Q: The target is the NfeD-like C-terminal, partner-binding domain: MHSDLSPSGRTGVLLVGTRGQRGPGEVLIRIRGGLETFLAWSDTELPKGTTVLVVDTRGRRTVDVVAWDASEPTS

The starting binder is a nanobody: EVQLQASGGGLVQPGGSLRLSCAASGIIVRDLFWSWYRQAPGKQREVVATIIRDGSTKYQDSVEGRFTISRDMAKNTVYLQMNSLKPEDTAVYFCNAFRLSGPRLNYWGQGTQVTVSS

Modelled complex:
Amino acid sequence: MHSDLSPSGRTGVLLVGTRGQRGPGEVLIRIRGGLETFLAWSDTELPKGTTVLVVDTRGRRTVDVVAWDASEPTS
Amino acid sequence: EVQLQASGGGLVQPGGSLRLSCAASGIIVRDLFWSWYRQAPGKQREVVATIIRDGSTKYQDSVEGRFTISRDMAKNTVYLQMNSLKPEDTAVYFCNAFRLSGPRLNYWGQGTQVTVSS
Repeated sequence: MHSDLSPSGRTGVLLVGTRGQRGPGEVLIRIRGGLETFLAWSDTELPKGTTVLVVDTRGRRTVDVVAWDASEPTS
Repeated sequence: EVQLQASGGGLVQPGGSLRLSCAASGIIVRDLFWSWYRQAPGKQREVVATIIRDGSTKYQDSVEGRFTISRDMAKNTVYLQMNSLKPEDTAVYFCNAFRLSGPRLNYWGQGTQVTVSS
């Protein structure tokens, strides 16, 4: 099986913004030939519509993301 | 204490090459996700290249095919090999180490200046 079932390494778009450590957002990812939504945690708040890269998974449809076309790095 | 030390910048002519280094102390390179960012004068900081835990890499379109991110576990160092440099690559380059699950970590190195000019 050459299809990667893991969301790690894929990009997606936030449907719901993240709140940093206060709470996850939701990311839409193209995977398994379709679109799937995962809960997304990031280090800082990222607004809805941000393109993100999935850097790790936490299980239970939850991923860690970073801004991929980041407009603002953290301080 | 965690420190990331970025180095290797300088002045090069168009078409030239540089290799940036990000030496890590206080953390182990294998355990984190690493990115290089750059910031040109008057522009926002942008991600250039990322290497995730399984060794997969991802590049911005403007640098794909010219830049290579890599890591050396023995030296606890992450690299950005930059080939075929263009004036538009002129920027301060920053390395970033990141992890959100388990102990959360987000570290930035000091920038290193890259100037591509004749």

Where do they meet?

A: On target strands carrying Leu53, Val55 and Val66, with Trp68 in a loop. The site also includes the target's Ser8, acidic Asp43, Asp56 and Asp64, and basic Arg58. Numbering is sequential along each chain, rather than by an antibody scheme. All structures and binding effects here are computed and would need confirming by experiment.

Q: What does Ile52Val + Leu100Phe + Ser101Arg do to the binder?

A: Ile52 in CDR2 touches target Ser8 and Val55; in CDR3, Leu100 meets target Ser42, Asp43 and Asp64, and Ser101 meets target Arg58. The variant is predicted to boost binding and becomes the template, the design that further swaps build on. Val52 keeps only target Val55, Phe100 adds target Trp41, and Arg101 forms salt bridges with target Asp56 and Asp64. These may outweigh repulsion from target Arg58, though no swap is isolated.

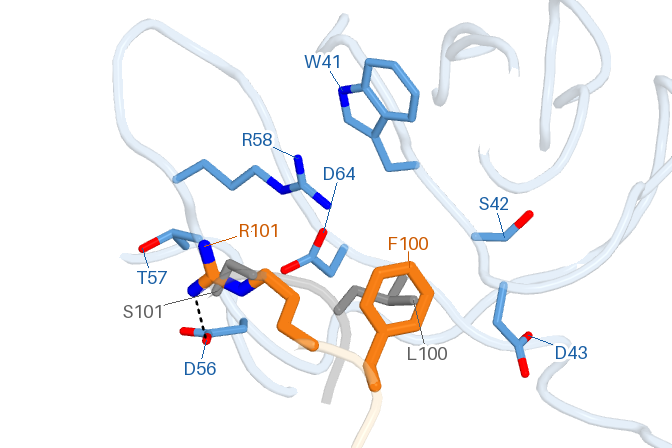
Leu100Phe + Ser101Arg near target Trp41, Asp56 and Asp64, with old side chains gray, new ones orange and target residues blue. Throughout, dashed lines are the polar contacts of just the one model drawn; the discussion ignores those that don't recur across predictions.

Q: What about Arg30Ser + Phe33Ile + Pro103Gly?

A: Only Phe33, in CDR1, has steady contacts, with target Val55 and Val66. The swaps are predicted to be tolerated, with no real change, so the template stays. Ile33 keeps target Val55 while binder Phe98 picks up target Val66, perhaps compensating.

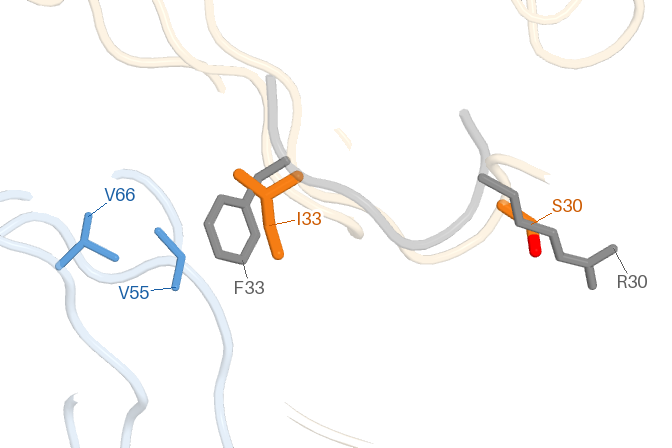
Phe33Ile + Arg30Ser with target Val55 and Val66.

Q: And Phe33Ile + Ser56Ala + Lys58Gln?

A: Phe33 rests on those same valines. In CDR2, Ser56 grazes target Ser8 and Gly9, and Lys58 lies against target Thr11, Leu53 and Trp68. This is a predicted gain, and all three swaps carry forward. Gln58 keeps that packing and hydrogen-bonds to the target's Gly9 backbone, while binder Asp54 gains a hydrogen bond to target Ser8. Since Ile33 also appears in the neutral variant, these bonds are the likelier explanation.

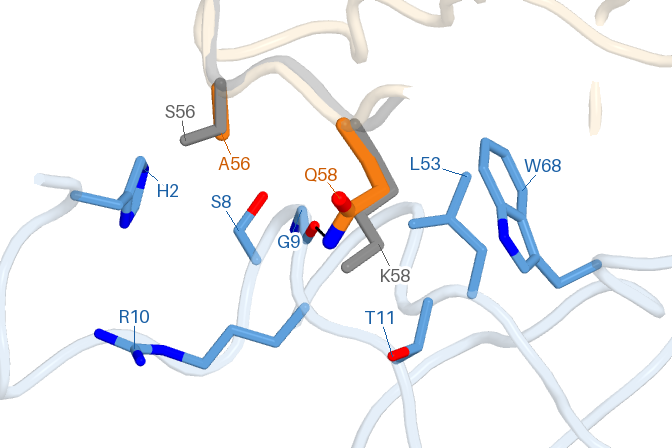
Lys58Gln + Ser56Ala with target Ser8, Gly9, Thr11, Leu53 and Trp68.

Q: How does Val52Asn + Phe100Glu + Arg104Lys fare?

A: Val52 touches target Val55, Phe100 covers target Ser42, Asp43, Val55, Asp64 and Val66, and Arg104 pairs with target Asp43. The predicted effect is strongly negative. No reliable binding arrangement emerges, plausibly because polar groups replace hydrophobic packing and Glu100 brings negative charge toward aspartates.

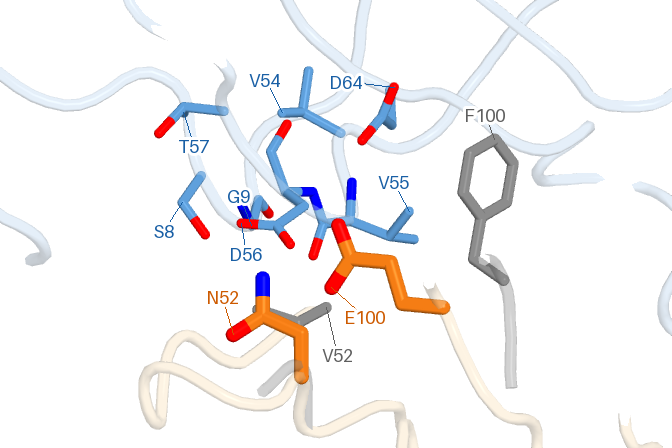
Phe100Glu + Val52Asn laid onto the template's pose, near target Val55, Asp56 and Asp64.

Q: What happens with Arg53Trp + Asp54Glu + Asn106Asp?

A: Arg53 forms a salt bridge with target Asp56, Asp54 bonds to target Ser8, and Asn106 brushes target Ser75. A large loss is predicted. Trp53 touches target Asp56 without pairing with its charge, and Glu54 keeps the serine bond but approaches that same acid. Attraction probably gives way to repulsion.

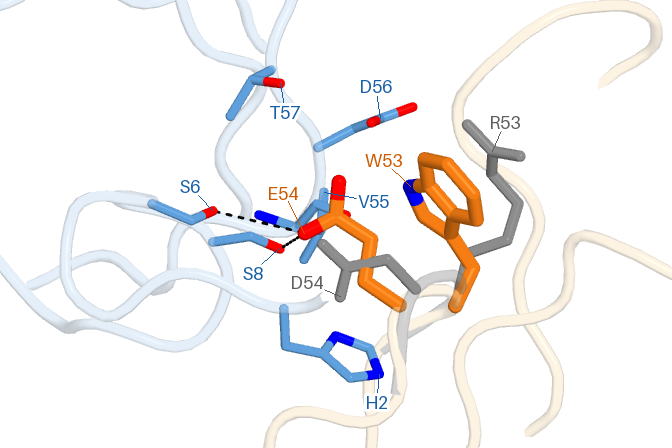
Asp54Glu + Arg53Trp with target Ser8 and Asp56.

Q: And Asp54Tyr + Arg101Tyr?

A: Asp54 bonds to target Ser8, while Arg101 bridges target Asp56 and Asp64. The pair is predicted to be very damaging. The binder cannot be placed with confidence, perhaps because two polar anchors go at once.

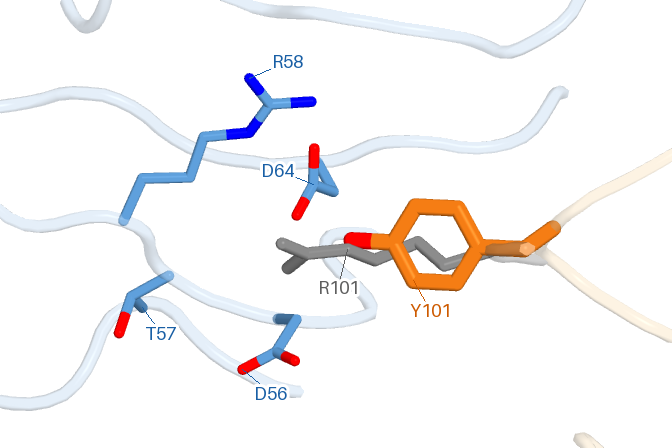
Arg101Tyr with target Asp56, Arg58 and Asp64.

Q: What about Ile33Leu + Phe100Gly?

A: Both old residues touch target Val55, and Phe100 also spans target Ser42, Asp43, Asp64 and Val66. This is predicted to diminish binding sharply. Leu33 keeps its contact, but Gly100 only skims the target, and binder Gln58 loses its backbone bond. Removing the ring likely leaves a gap and loosens CDR3.

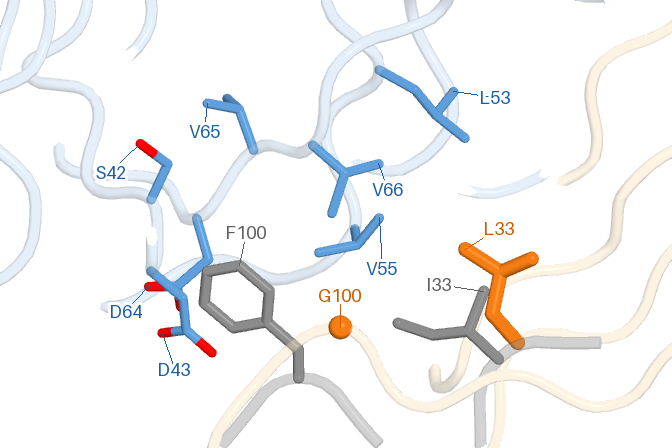
Phe100Gly + Ile33Leu with target Asp43, Val55 and Val66.

Q: What does Leu32Phe + Trp34Met do?

A: Neither CDR1 residue steadily touches the target. The variant is predicted to be advantageous and becomes the template. The new side chains make no steady contact either, though framework Arg45 gains a hydrogen bond to the target's Ser71 backbone. Any benefit is presumably indirect.

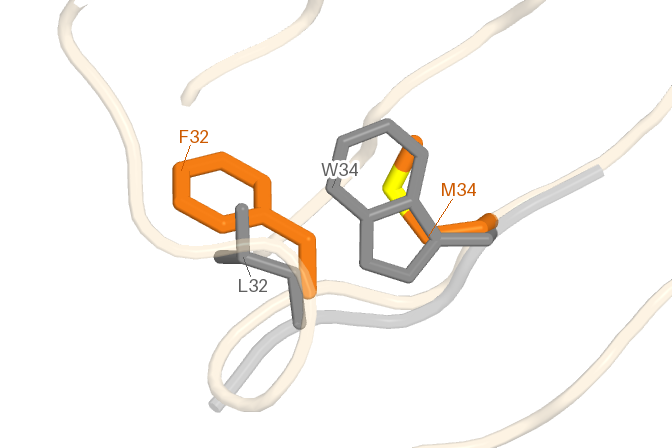
Leu32Phe + Trp34Met, with no target residue close enough to draw.

Q: And Ala56Ser + Tyr59Phe + Arg101Leu?

A: Ala56 sits against target Ser8, Tyr59 grazes target Trp68, and Arg101 pairs with target Asp64 near target Arg58. The predicted effect is negative. Ser56 bonds to the target's Ser8 backbone and Phe59 still grazes, but Leu101 hardly reaches the surface. The lost salt bridge probably outweighs the new bond.

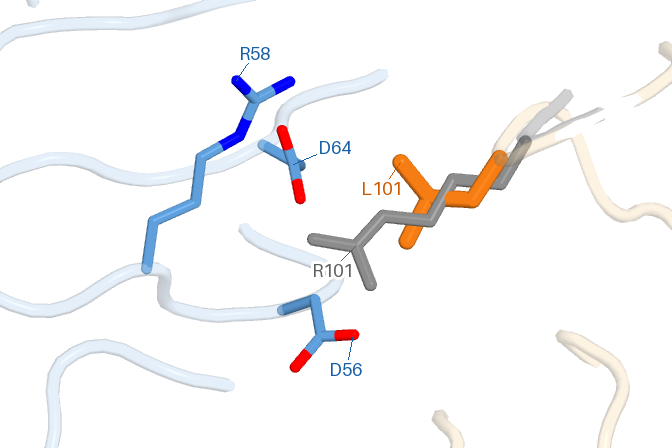
Arg101Leu with target Asp56, Arg58 and Asp64.

Q: How about Pro103Gly + Leu105Ala?

A: Both CDR3 residues lack steady target contacts. The result is a predicted gain, and both swaps join the template. Neither new residue engages the target, but binder Arg101 adds packing against target Asp64. Smaller residues may let the loop settle better. Gly103 also appears in the neutral variant, so it cannot be credited alone.

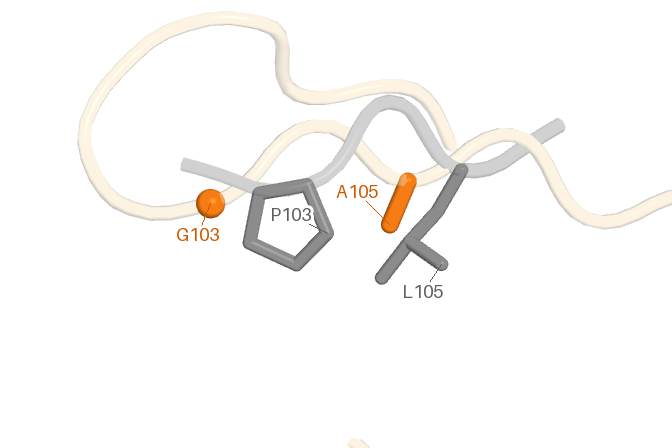
Pro103Gly + Leu105Ala, with no target residue within drawing range.

Q: What follows from Val52Phe + Gln58Val + Arg104Asn?

A: Val52 meets target Val55, Gln58 engages target Gly9, Thr11, Leu53 and Trp68, and Arg104 pairs with target Asp43. The predicted loss is large. The binder shifts: Phe52 spreads onto target Ser8 and Gly9, Val58 touches only that glycine, and Asn104 has no steady partner. Binder Val47 and Thr50 also leave target Trp68, suggesting disrupted hydrophobic packing on top of the lost salt bridge.

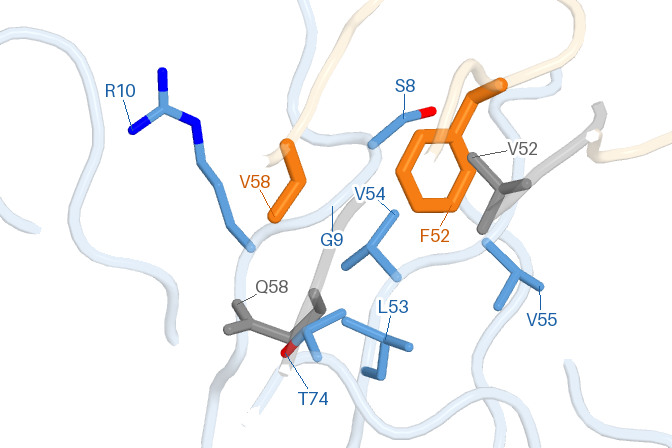
Val52Phe + Gln58Val with target Ser8, Gly9, Leu53 and Val55.

Q: And Arg53Gly + Asp54Phe?

A: Arg53 pairs with target Asp56, and Asp54 bonds to target Ser8. Replacing them is predicted to be highly damaging. Gly53 makes no lasting contact and Phe54 only brushes those residues, so CDR2 seems to lose much of its polar grip.

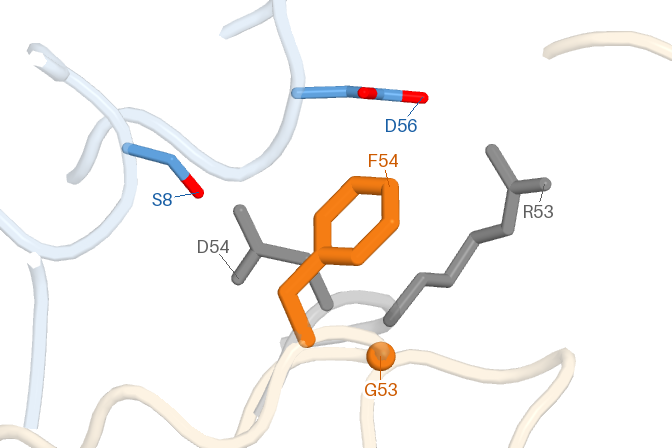
Asp54Phe + Arg53Gly with target Ser8 and Asp56.

Q: What about Asp54Phe + Thr57Ser?

A: Asp54 has its bond to target Ser8, and Thr57 lightly touches target Gly9. The predicted effect is strongly negative. Ser57 keeps the light touch, but Phe54 cannot make the hydrogen bond, and binder Ala56 comes off target Ser8. With binder Arg53 retained, this suggests Asp54 matters in itself.

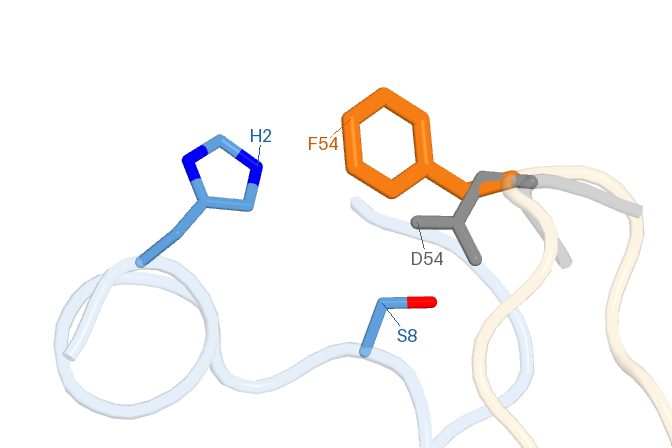
Asp54Phe with target His2 and Ser8.

Q: How does Tyr59Trp + Phe100Tyr + Arg104Met compare?

A: Tyr59 grazes target Trp68, Phe100 rests on target Ser42, Asp43 and Asp64, and Arg104 bridges to target Asp43. The variant is predicted to diminish binding greatly. Trp59 loses contact, Tyr100 lies on target Val55, Asp64 and Val66, and Met104 just reaches target Thr44. Both CDR3 positions thus release target Asp43, a likely cause.

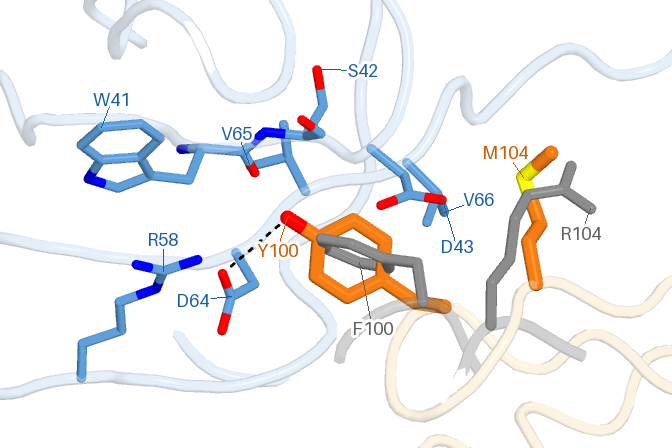
Phe100Tyr + Arg104Met with target Ser42, Asp43, Asp64 and Val66.

Q: And Phe98Tyr + Phe100Leu + Arg101Asn?

A: Phe98 contacts target Asp43, Val66, Pro73 and Thr74; Phe100 contacts target Ser42, Asp43 and Asp64; Arg101 contacts target Trp41, Arg58 and Asp64. This is a predicted loss. Tyr98 hydrogen-bonds to target Asp43 and keeps Val66, Leu100 meets target Val55 and Asp64, and Asn101 disengages. The new bond apparently cannot repay the lost packing and salt bridge.

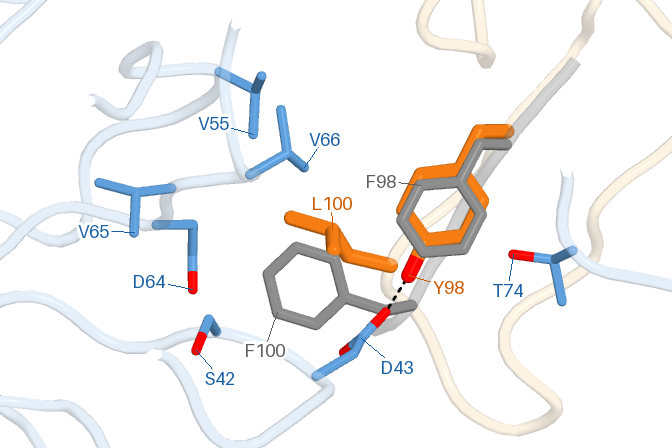
Phe100Leu + Phe98Tyr with target Asp43, Val55, Asp64 and Val66.

Q: What does Val52Leu + Arg53Thr + Asn96Tyr do?

A: The old residues meet target Val55, Asp56 and Pro73, respectively. The swaps are predicted to be severely damaging. There is no dependable model of the complex, so crowding and the loss of binder Arg53's charge are only possible reasons.

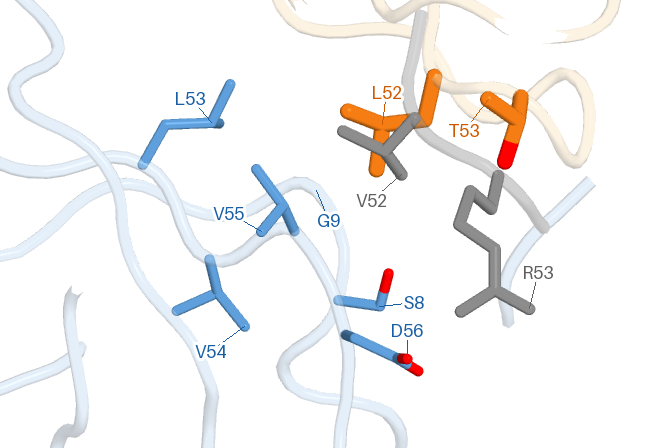
Val52Leu + Arg53Thr with target Val55 and Asp56.

Q: And Thr50Glu + Tyr59Phe + Arg101Tyr?

A: Thr50 lies on target Leu53 and Trp68, Tyr59 brushes that tryptophan, and Arg101 pairs with target Asp64 beside Trp41 and Arg58. A steep loss is predicted. The binder's placement is uncertain, but putting an acid against a hydrophobic patch while removing a salt bridge could explain it.

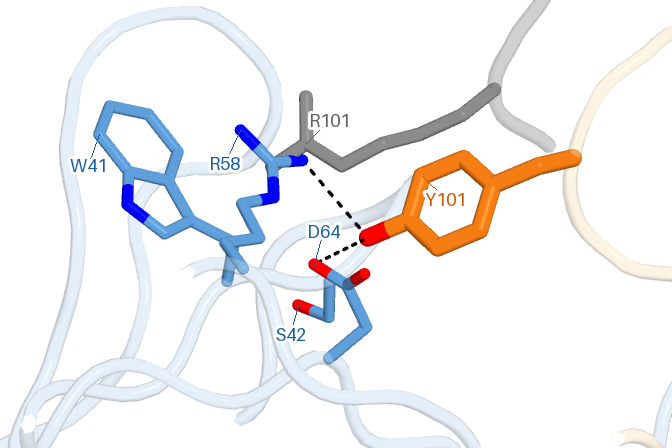
Arg101Tyr with target Trp41, Arg58 and Asp64.

Q: What about Tyr59Arg + Phe100Asp?

A: Tyr59 skims target Trp68, and Phe100 covers target Ser42, Asp43 and Asp64. The pair is predicted to diminish binding markedly. Arg59 remains peripheral. Asp100 bonds to the target's Asp43 backbone but sits near its negative side chain, so repulsion and reduced packing probably dominate.

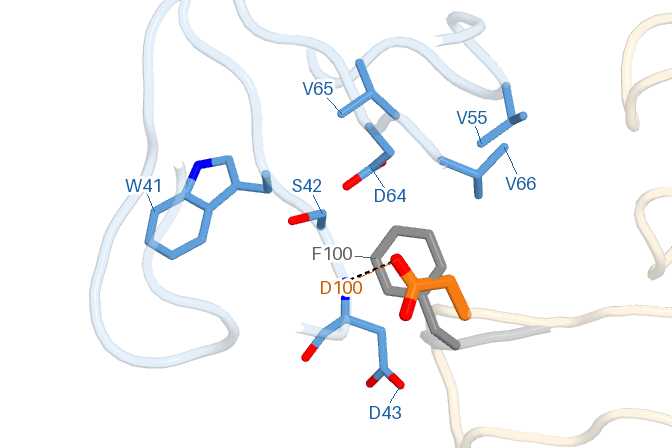
Phe100Asp with target Ser42, Asp43 and Asp64.

Q: How does Phe98Ile + Arg104His fare?

A: Phe98 lies against target Asp43, Val66, Pro73 and Thr74, and Arg104 pairs with that aspartate. The predicted effect is strongly negative. Neither replacement holds a contact, likely because isoleucine lacks the ring's reach and histidine is shorter than arginine and mostly uncharged.

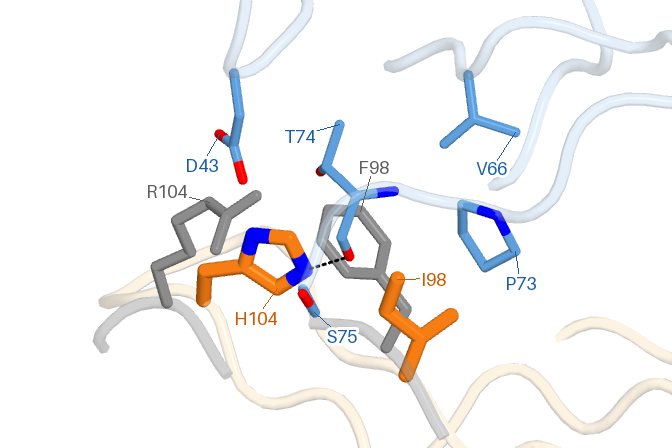
Phe98Ile + Arg104His with target Asp43, Val66, Pro73 and Thr74.

Q: Which design is best overall?

A: The template completed by Pro103Gly + Leu105Ala, a large predicted gain over the start, with a confidently modelled interface. It also carries Leu32Phe + Phe33Ile + Trp34Met + Ile52Val + Ser56Ala + Lys58Gln + Leu100Phe + Ser101Arg.

Its sequence is: EVQLQASGGGLVQPGGSLRLSCAASGIIVRDFIMSWYRQAPGKQREVVATIVRDGATQYQDSVEGRFTISRDMAKNTVYLQMNSLKPEDTAVYFCNAFRFRGGRANYWGQGTQVTVSS

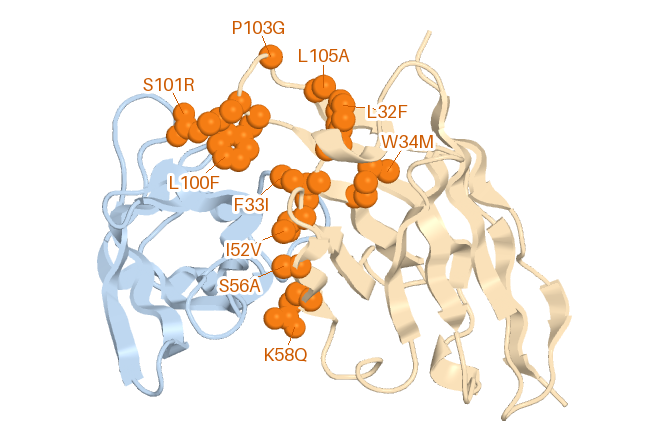
The whole final complex, with the target pale blue, the binder pale orange and side chains that differ from the start as orange spheres.

Q: What does this target want from a binder?

A: The predictions favor arginines at binder positions 53, 101 and 104, facing target Asp56, Asp64 and Asp43, and phenylalanines at 98 and 100 for broad packing. Compact Ile33 and Val52 suit target Val55, while Val47, Thr50 and Gln58 cover the target's Leu53 and Trp68 patch. Binder Asp54 and Gln58 supply hydrogen bonds to target Ser8 and Gly9.

They disfavor removing those arginines, acids at binder positions 50 or 100, glycine at 100, and extra bulk at 52 or 54. Because the swaps come in groups, each preference remains an inference.